# Nanobody mutations at the interface with a bacterial DUF4314 domain-containing protein

Target sequence: MTTTIHTGDRIRLLSMPDDPDPIPVGSTGTIEAVTEGPLGQVWVRWDSSRTLALIPGVDRFEVIERGPEPDQPTGATGATGPPPVVVPQAVYEGIDAARNSGLFNMLDLTAIAGLTRQLGFDEAADWLNDRGNRKTYAEGIFRGFEPEGE

Starting nanobody, numbered sequentially like the target: QVQLQESGGGLVQAGGSLRLSCTVSGRLSSNDALGWFRQAAGKGREFVAAMLWDFDYTYHTDSVKGRFTISKDSAKNTMYLQMNSLKPEDTAVYYCAHSNGYYPLTSRGAYSNWGQGTQVTVSS

The two are predicted to dock like this:
């Protein structure tokens, strides 16, 4: 897929294979978010009022109208937003791997602790299973995580 | 799959207060979060506040911290946004949204289901 897409673009669905309740082909909608990583998806508010993500490389769509150019790129504003929650490097690596896997809801702490263990991130799994870290994890779910820097 | 309905918007004088409601049909659990976003004319949808449903954890963007309070009534399956000391720049369509399992919850990309929105207009 060589077409660059942005939040606010208007699109038309061309194909949505292998979905049990697909958006009808020809439906139009507005791109609401584009996420990166293995769960990287294009989130669309369809004009039918459904919100269902497109999977790049699987679902096909075309841009029918460009949205307004953003005033600033997301994350380029210098004034606002609290910093991410700092966690040990090994913990960060496990959390990031679990997120990138797309296998479980990041709010499902038990599932994420189990997954980090299965992936070999034992320090992250131990950290996630420590009840004293539950508040810090919740803060990270709001603010994001970053590793302890040197 | 949950469905969301906002209510409580309206016209209010600067300095006034409004309380928005988001009623959820469908099951909510400890693995769910709900958020409030707003969209002013000509702008993108921006984060306002969010909460973890079962743990009573909340987060507010800096521009509304101290003025807006997110809360819930579990018996009614309803999230609220109490908006005090309203300013004209708070004028927007306010949307509630349900989490998709991603983080950070301050990003619209962490949400998959959205309500229809409710207009809040703050006059000077």
């Amino acid at each position: 897929m060589t077409t660059t897409i942005h939040t606010g673009d208007r699109i038309r669905l061309l194909s949505m294979p292998d979905d049990p309740d697909p958006i009808p082909v020809g439906s139009t909608g507005t791109i609401e978010a584009v996420t990166e990583g293995p769960l990287g998806q294009v989130w669309v508010r369809w004009d039918s009022s459904r919100t269902l993500a497109l999977i790049p490389g699987v679902d096909r769509f075309e841009v029918i109208e460009r949205g307004p150019e953003p005033d600033q790129p997301t994350g380029a504003t210098g004034a606002t937003g609290p910093p991410p929650v700092v966690v040990p490097q090994a913990v960060y690596e496990g959390i990031d791997a679990a997120r990138n896997s797309g296998l479980f809801n990041m709010l499902d702490l038990t599932a994420i602790a189990g997954l980090t263990r299965q992936l070999g991130f034992d320090e992250a799994a131990d950290w996630l299973n420590d009840r004293g870290n539950r508040k810090t994890y919740a803060e990270g779910i709001f603010r994001g995580f970053e590793p302890e820097g040197e | 799959q949950v469905q969301l309905q906002e209510s409580g918007g309206g016209l209010v004088q600067a300095g006034g207060s409004l309380r928005l409601s988001c009623t959820v049909s469908g099951r909510l659990s400890s693995n769910d979060a709900l958020g409030w976003f707003r969209q002013a004319a000509g702008k993108g949808r921006e984060f306002v506040a969010a909460m973890l449903w079962d743990f009573d954890y909340t987060y507010h963007t800096d521009s509304v911290k101290g003025r807006f309070t997110i809360s819930k009534d579990s018996a009614k399956n309803t999230m609220y946004l109490q908006m005090n000391s309203l300013k004209p720049e708070d004028t927007a369509v306010y949307y509630c949204a349900h989490s998709n399992g991603y983080y950070p919850l301050t990003s619209r990309g962490a949400y998959s289901n959205w309500g229809q929105g409710t207009q809040v207009t703050v006059s000077s």

All structures here are computed, and each outcome rests on a prediction for the interface, not on a measured affinity.

## Around the target's Met106, Ile141 and Phe142

Round 1 tests A50R in CDR2, where the binder's alanine rests against the target's Phe142. The predicted effect is strongly negative. The model finds no reliable placement for the mutant, so its contacts are unknown. A long, charged arginine probably cannot fit where a methyl group meets an aromatic ring.

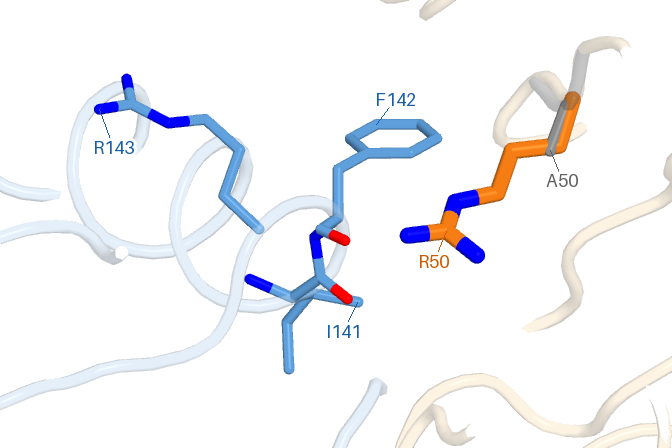
A50R near the target's Ile141, Phe142 and Arg143, with the variant laid onto the earlier pose, the old side chain gray, the new one orange and target residues blue. Only one of the repeated predictions is pictured each time, with dashes for its possible hydrogen bonds; the text follows the consensus of the predictions, so the two can differ.

Round 2 returns to the starting design with G101N. This CDR3 glycine makes a backbone-to-backbone hydrogen bond with the target's Met106. Again the predicted effect is large and negative, and no trustworthy pose emerges. Glycine allows close approaches and unusual backbone angles, either of which this bond may need.

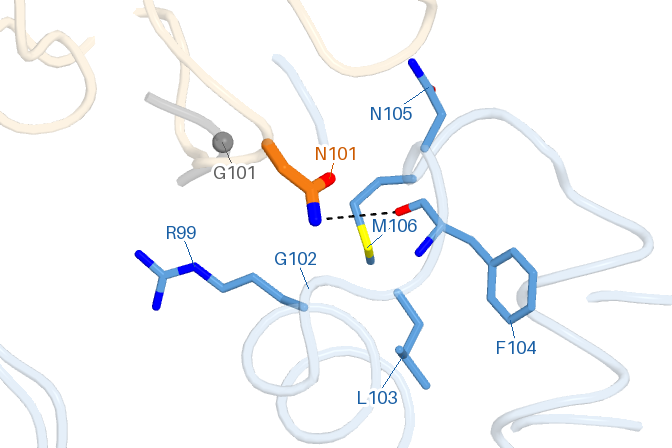
G101N with the target's Arg99, Phe104, Asn105 and Met106.

In round 3 the mutation is L105E. The CDR3 leucine lies against the target's Ile141 and Phe142 and forms a backbone hydrogen bond with Ile141. Its replacement has a sharply negative predicted effect, leaving the binding mode uncertain. Burying a carboxylate against two nonpolar side chains is a likely cost. The starting design remains the best design so far.

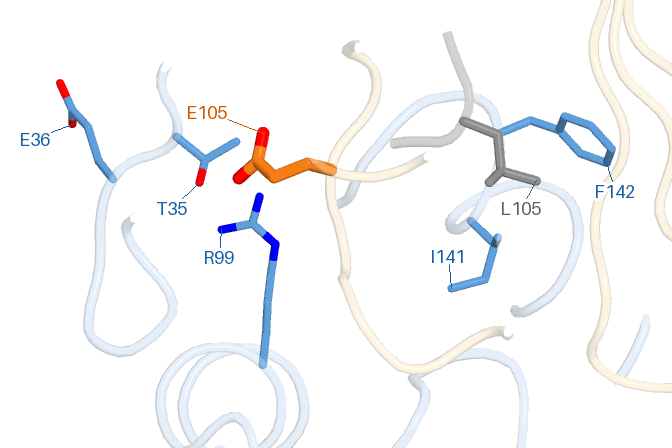
L105E laid onto the earlier pose, near the target's Arg99, Ile141 and Phe142.

## CDR1, CDR2 and the surface around the target's Leu107

Round 4 combines N31T and D32Y in CDR1 with T58P in CDR2. The binder's Asn31 hydrogen-bonds through its backbone to the target's Asn105, and both touches and hydrogen-bonds to the target's Asp108. Its Asp32 grazes the target's Leu107, and its Thr58 grazes Phe142. The predicted effect is positive, and all three mutations are carried forward.

In a shifted pose, Thr31 keeps the bond to Asn105 and packs against Leu107 and Asp108, without the Asp108 hydrogen bond. Tyr32 only brushes the target, and Pro58 has no lasting contact. The binder's Phe47, Leu52 and Phe55 gain contacts with the target's Phe142, Ala138 and Leu107 respectively, while its Tyr103 leaves Ile95. Broader nonpolar packing may explain the gain, but no single mutation can be credited.

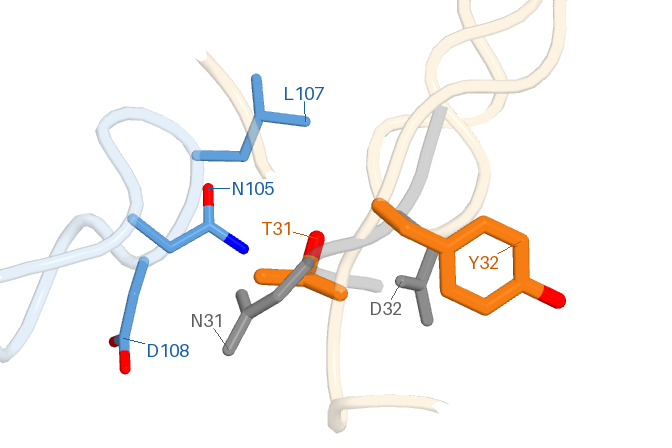
N31T and D32Y beside the target's Asn105, Leu107 and Asp108.

Round 5 adds F55L in CDR2 and Y111A and S112A in CDR3. The binder's Phe55 covers the target's Leu107, Leu109 and Tyr137, while its Ser112 meets the target's Trp43 and its Tyr111 just reaches that ring. Together they have a strongly negative predicted effect and are dropped. Leu55 only skims the target's Leu109 and Ala138, neither alanine holds a contact, and the binder's Tyr103 loses its backbone hydrogen bond to the target's Arg99. Giving up several contacts with nothing in return may be the cause.

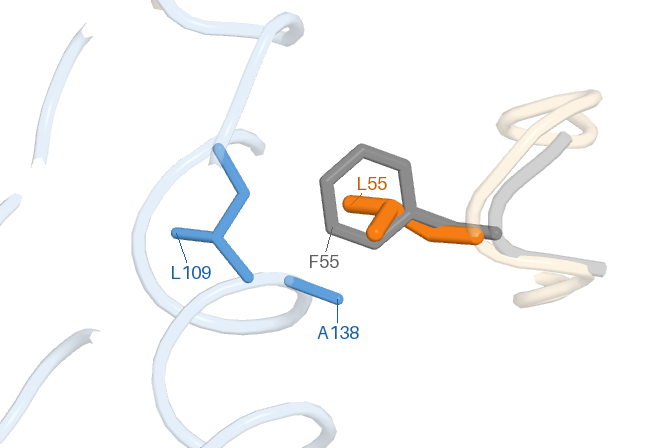
F55L near the target's Leu109 and Ala138, with the old binder laid onto the new pose.

Round 6 brings A33R, Y57K and G109V, one in each CDR. The binder's Ala33 and Gly109 lightly touch the target's Leu107 and Trp43 respectively. Its Tyr57 lies across the target's Lys135, Ala138, Glu139 and Phe142 and hydrogen-bonds to Glu139. The predicted effect is heavily negative, with no dependable model of the complex. Lysine removes a broad ring and might repel Lys135, though crowding from either other mutation could also be responsible.

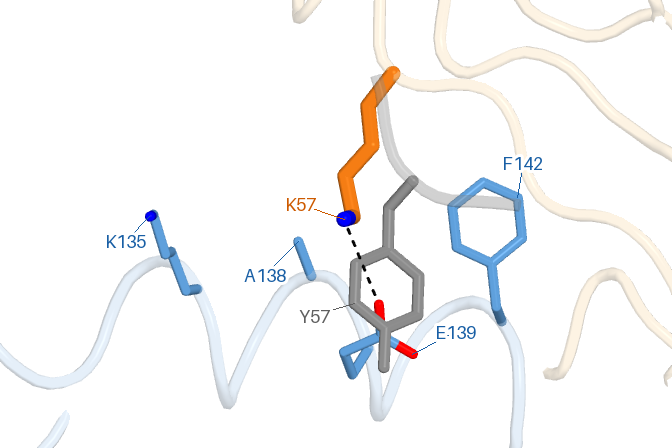
Y57K with the target's Lys135, Ala138, Glu139 and Phe142.

Round 7 makes only F55Y, adding a hydroxyl to the ring that contacts the target's Leu107, Leu109 and Tyr137. Here the predicted effect is positive, giving a new best design so far. Tyr55 trades that packing for hydrogen bonds to the backbone of Leu107 and Leu109. As the pose adjusts, the binder's Tyr103 regains the target's Ile95 and its Leu105 reaches Leu107, although its Asn100 loses a backbone bond to the target's Asn105. The hydroxyl probably helps by pairing with exposed backbone groups, which phenylalanine cannot do.

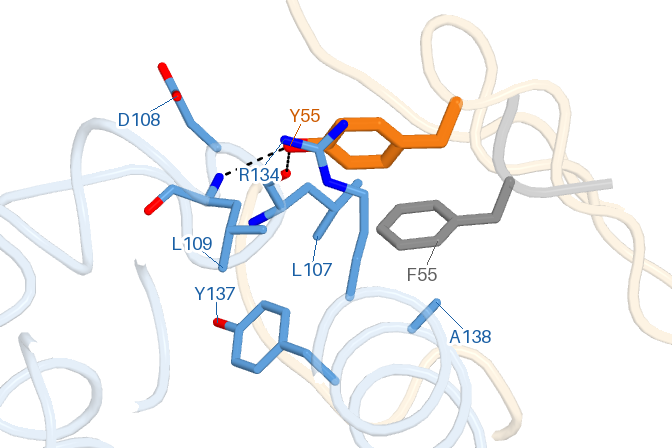
F55Y among the target's Leu107, Asp108, Leu109 and Tyr137.

Round 8 tries A50T, at the binder alanine facing the target's Phe142. The mutation has a large negative predicted effect and is not kept. Thr50 still touches Phe142, but the binder moves. Its Leu105 gains a backbone bond with Phe142, while its Tyr57 and Tyr59 stop packing against the target's Glu139. Taken with round 1, this suggests little room for anything larger than alanine.

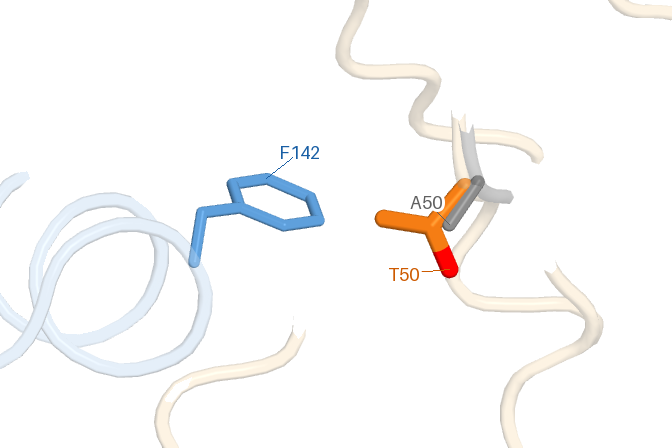
A50T beside the target's Phe142, with the old binder laid onto the new pose.

Round 9 applies T31N, L52W and Y55L. The binder's Thr31 contacts the target's Asn105, Leu107 and Asp108, and its Leu52 contacts Leu107, Ala138 and Phe142. Its Tyr55 bonds to the target backbone at Leu107 and Leu109. The predicted effect of the set is positive, and it becomes the best design so far.

The pose shifts, with Asn31 making the same contacts as threonine. Trp52 keeps the leucine's partners and adds the target's Tyr137 and Ile141, whereas Leu55 loses the hydrogen bonds and barely reaches Ala138. The wide indole ring plausibly makes up for that loss, although it is not tested alone. Leucine at binder position 55 also appears in round 5, so its value may depend on the accompanying mutations.

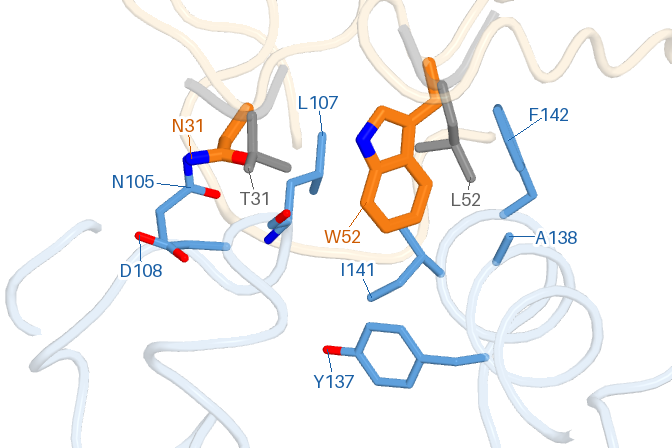
L52W and T31N with the target's Asn105, Leu107, Asp108, Tyr137, Ile141 and Phe142.

## CDR2, CDR3 and the helix bearing the target's Phe142

Round 10 groups Y57M, Y59L and T106W. The binder's Tyr57 spans the target's Lys135, Ala138, Glu139 and Phe142, and its Tyr59 meets Glu139, Phe142 and Arg143. Its Thr106, in CDR3, hydrogen-bonds to the Phe142 backbone. The predicted effect is negative by a wide margin.

Met57 retains only Ala138, and Leu59 only Phe142. Trp106 reaches the target's Gly81, Pro82, Phe142 and Arg143, and CDR3 gains other contacts in the altered pose. However, the binder's Trp52, Tyr102 and Tyr103 lose the target's Phe142, Thr35 and Ile95 respectively. The new contacts seem a poor exchange for the old aromatic packing, and the round 9 design stays.

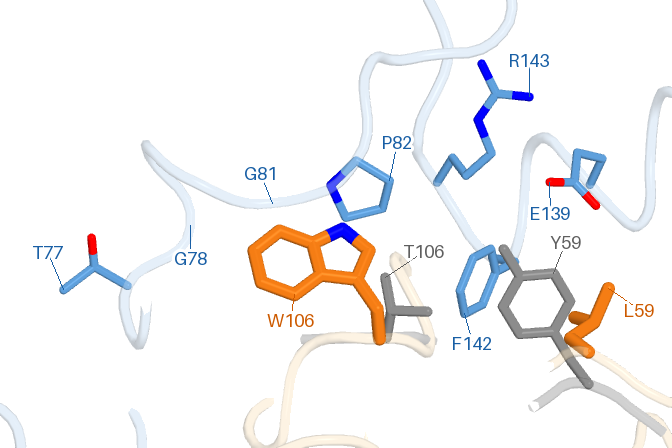
T106W and Y59L near the target's Gly81, Pro82, Glu139, Phe142 and Arg143.

Round 11 changes consecutive CDR3 residues with G101N, Y102F and Y103S. The binder's Gly101 bonds to the target's Met106, and its Tyr102 touches Thr35. Its Tyr103 nestles among the target's Ile95, Arg99, Met106, Ile141, Gly144 and Phe145, with a backbone hydrogen bond to Arg99. A strongly negative effect is predicted.

The pose moves, and Asn101 lies against the target's Asn105 without the Met106 bond. Phe102 has no stable partner, and Ser103 merely brushes Ile141. Serine probably leaves the largely nonpolar pocket empty, but G101N is already damaging alone, so the serine's share is unclear.

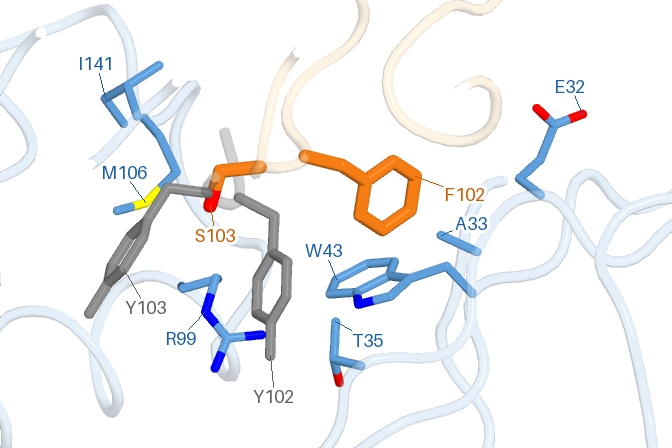
Y103S and Y102F with the target's Thr35, Trp43, Arg99, Met106 and Ile141.

In round 12, Y57T, Y103F and L105N alter the binder's tyrosine on the helix, its tyrosine in the pocket, and its leucine against the target's Leu107, Ile141 and Phe142. The predicted effect is again large and negative, and the mutant cannot be placed with confidence. A polar residue at binder position 105 echoes round 3, and threonine has far less surface than Tyr57. Whether the pocket accepts phenylalanine remains open.

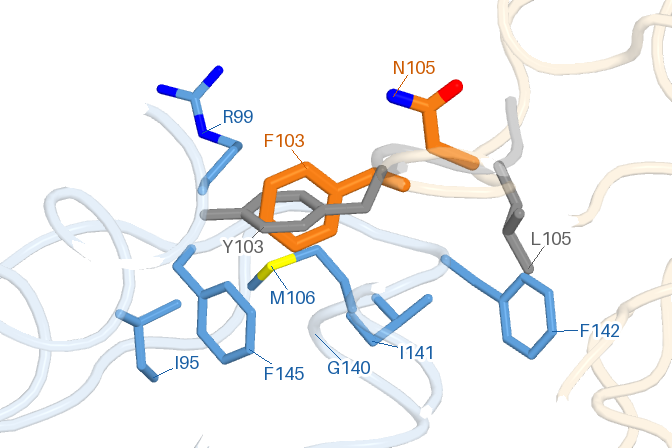
Y103F and L105N near the target's Ile95, Arg99, Met106, Ile141, Phe142 and Phe145.

Round 13 tests Y57F, Y103D and P104M. The binder's Tyr57 and Tyr103 hold the helix and pocket as before, and its Pro104 skims the target's Arg99 and the stretch from Ile141 to Gly144. The set's predicted effect is steeply negative.

Phe57 keeps the tyrosine's packing but not the hydrogen bond to the target's Glu139. Asp103 forms a salt bridge with the target's Arg99 and still touches Met106 and Ile141, but loses Ile95, Gly144 and Phe145. Met104 meets the target's Trp43 and bonds to the Ile141 backbone. In the shifted pose, the binder's Trp52 and Tyr102 leave Phe142 and Thr35. A charge pair may be no substitute for a ring filling the pocket, though the other mutations could contribute.

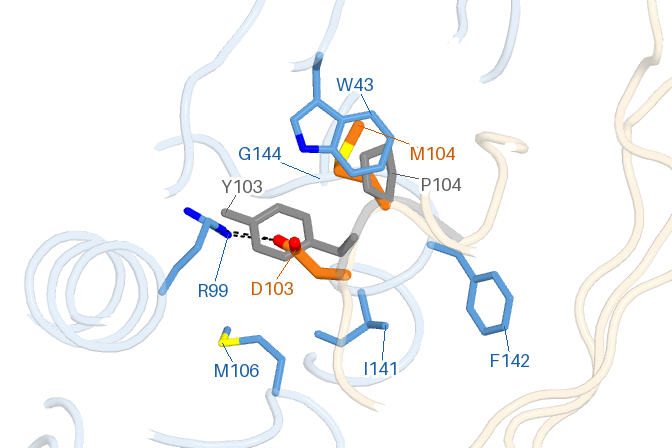
Y103D and P104M near the target's Trp43, Arg99, Met106 and Ile141, with the old binder laid onto the new pose.

## Lightly touching positions and the CDR loops

Round 14 makes Y32F and A33S in CDR1 and S99G in CDR3, at binder residues that each graze the target's Leu107. The predicted effect is negative, though milder than in the preceding round. Phe32 and Ser33 still graze Leu107, Gly99 has no persistent contact, and the binder's Tyr102 leaves the target's Thr35. These small differences do not clearly explain the result; weaker support for the loops is one possibility.

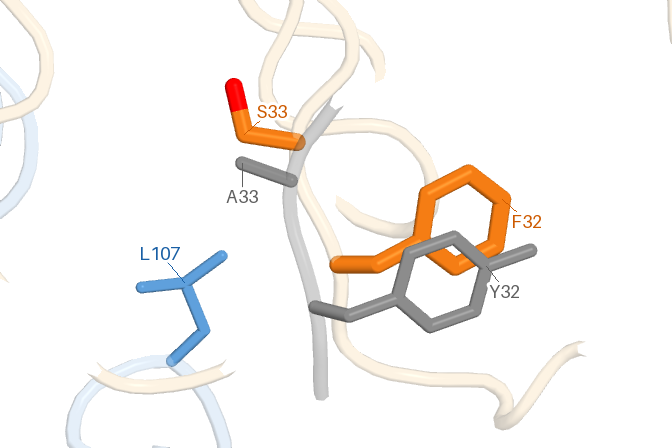
Y32F and A33S next to the target's Leu107.

Round 15 introduces Y111F at a binder residue with no steady target contact in the best design so far. The predicted effect is neutral, and the mutation is not adopted. The pose shifts, but Phe111 also stays clear of the target, suggesting that the hydroxyl matters little.

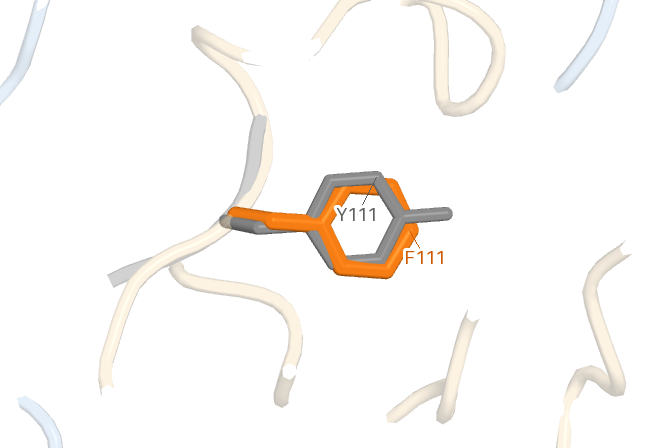
Y111F with the old binder laid onto the new pose and no target residue close enough to draw.

Round 16 tests S112G, where the binder's serine just reaches the target's Trp43. The predicted effect is negligible, so serine stays. Gly112 brushes the target's Leu52 and Ala53 instead, and the binder's Tyr102 loses the target's Thr35. Neither original contact appears essential.

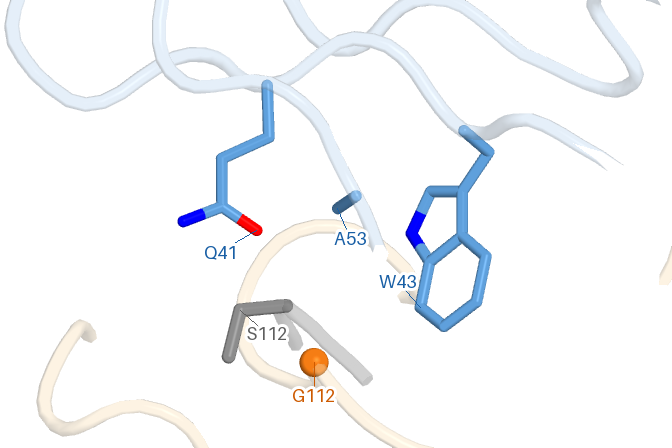
S112G near the target's Gln41, Trp43 and Ala53.

Round 17 combines Y57L, G101S and Y111M. The binder's Tyr57 lies along the helix, its Gly101 bonds to the target's Met106, and its Tyr111 is off the interface. The predicted effect is strongly negative, and the set is discarded.

Leu57 touches only the target's Phe142. Ser101 loses the backbone bond and skims the target's Leu39, Asn105 and Met106, while Met111 makes no lasting contact. The displaced binder gains contacts from Asn100 to the target's Asn105 and from Pro104 to Arg143, but its Trp52 leaves Phe142 and its Leu105 leaves Leu107. Losing both the Tyr57 ring and the glycine is the likely cause.

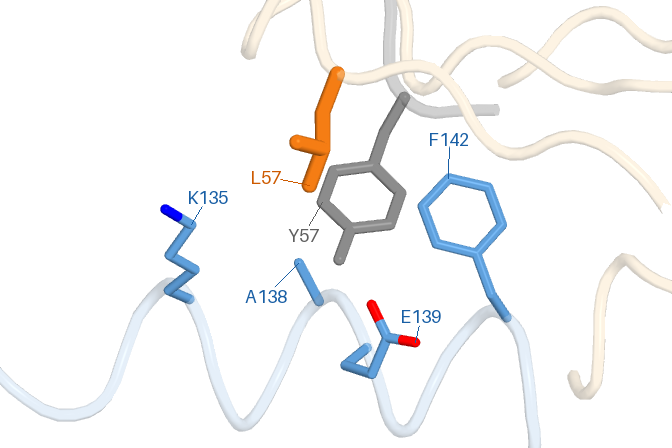
Y57L with the target's Lys135, Ala138, Glu139 and Phe142.

## The resulting interface

The best design overall comes from round 9. It differs from the start by D32Y, L52W, F55L and T58P, with Asn31 restored. Their combined predicted effect is strongly positive, and the interface is modelled with confidence.

Final nanobody: QVQLQESGGGLVQAGGSLRLSCTVSGRLSSNYALGWFRQAAGKGREFVAAMWWDLDYPYHTDSVKGRFTISKDSAKNTMYLQMNSLKPEDTAVYYCAHSNGYYPLTSRGAYSNWGQGTQVTVSS

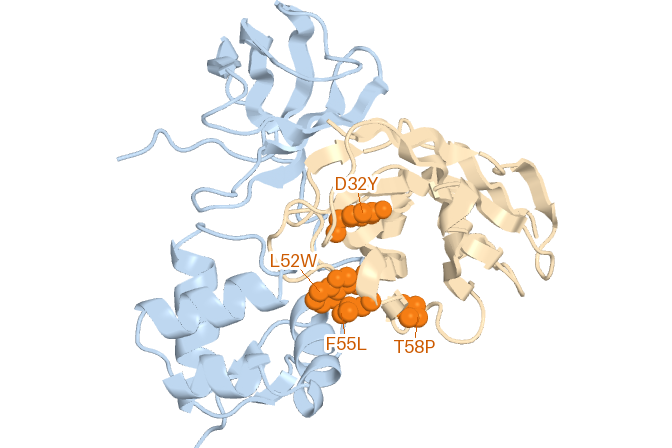
The whole final complex, with the target pale blue, the binder pale orange and side chains that differ from the start as orange spheres.

The predictions favor a binder that covers the nonpolar surface formed by the target's Leu107, Ala138, Ile141 and Phe142. In this nanobody, that means a small Ala50, a hydrophobic Leu105 and, probably, a broad ring such as Trp52. Binder Tyr57 and Tyr59 lie along the helix, and Tyr103 fills the pocket between the target's Ile95, Arg99, Met106 and Phe145. Every set replacing one of these tyrosines has a large negative predicted effect, though none is changed alone.

The favored models also use backbone hydrogen bonds: binder Gly101 to the target's Met106, Leu105 to Ile141, Thr106 to Phe142, Tyr103 to Arg99 and Asn31 to Asn105. Binder position 31 accommodates asparagine or threonine. At position 55, tyrosine is predicted to improve on phenylalanine, while leucine is acceptable in the design carrying Trp52. Positions 111 and 112 tolerate the modest single mutations tried.

The predictions argue against enlarging binder Ala50, giving Gly101 a side chain, putting a charged or polar residue at position 105, or trading the interface tyrosines for smaller residues.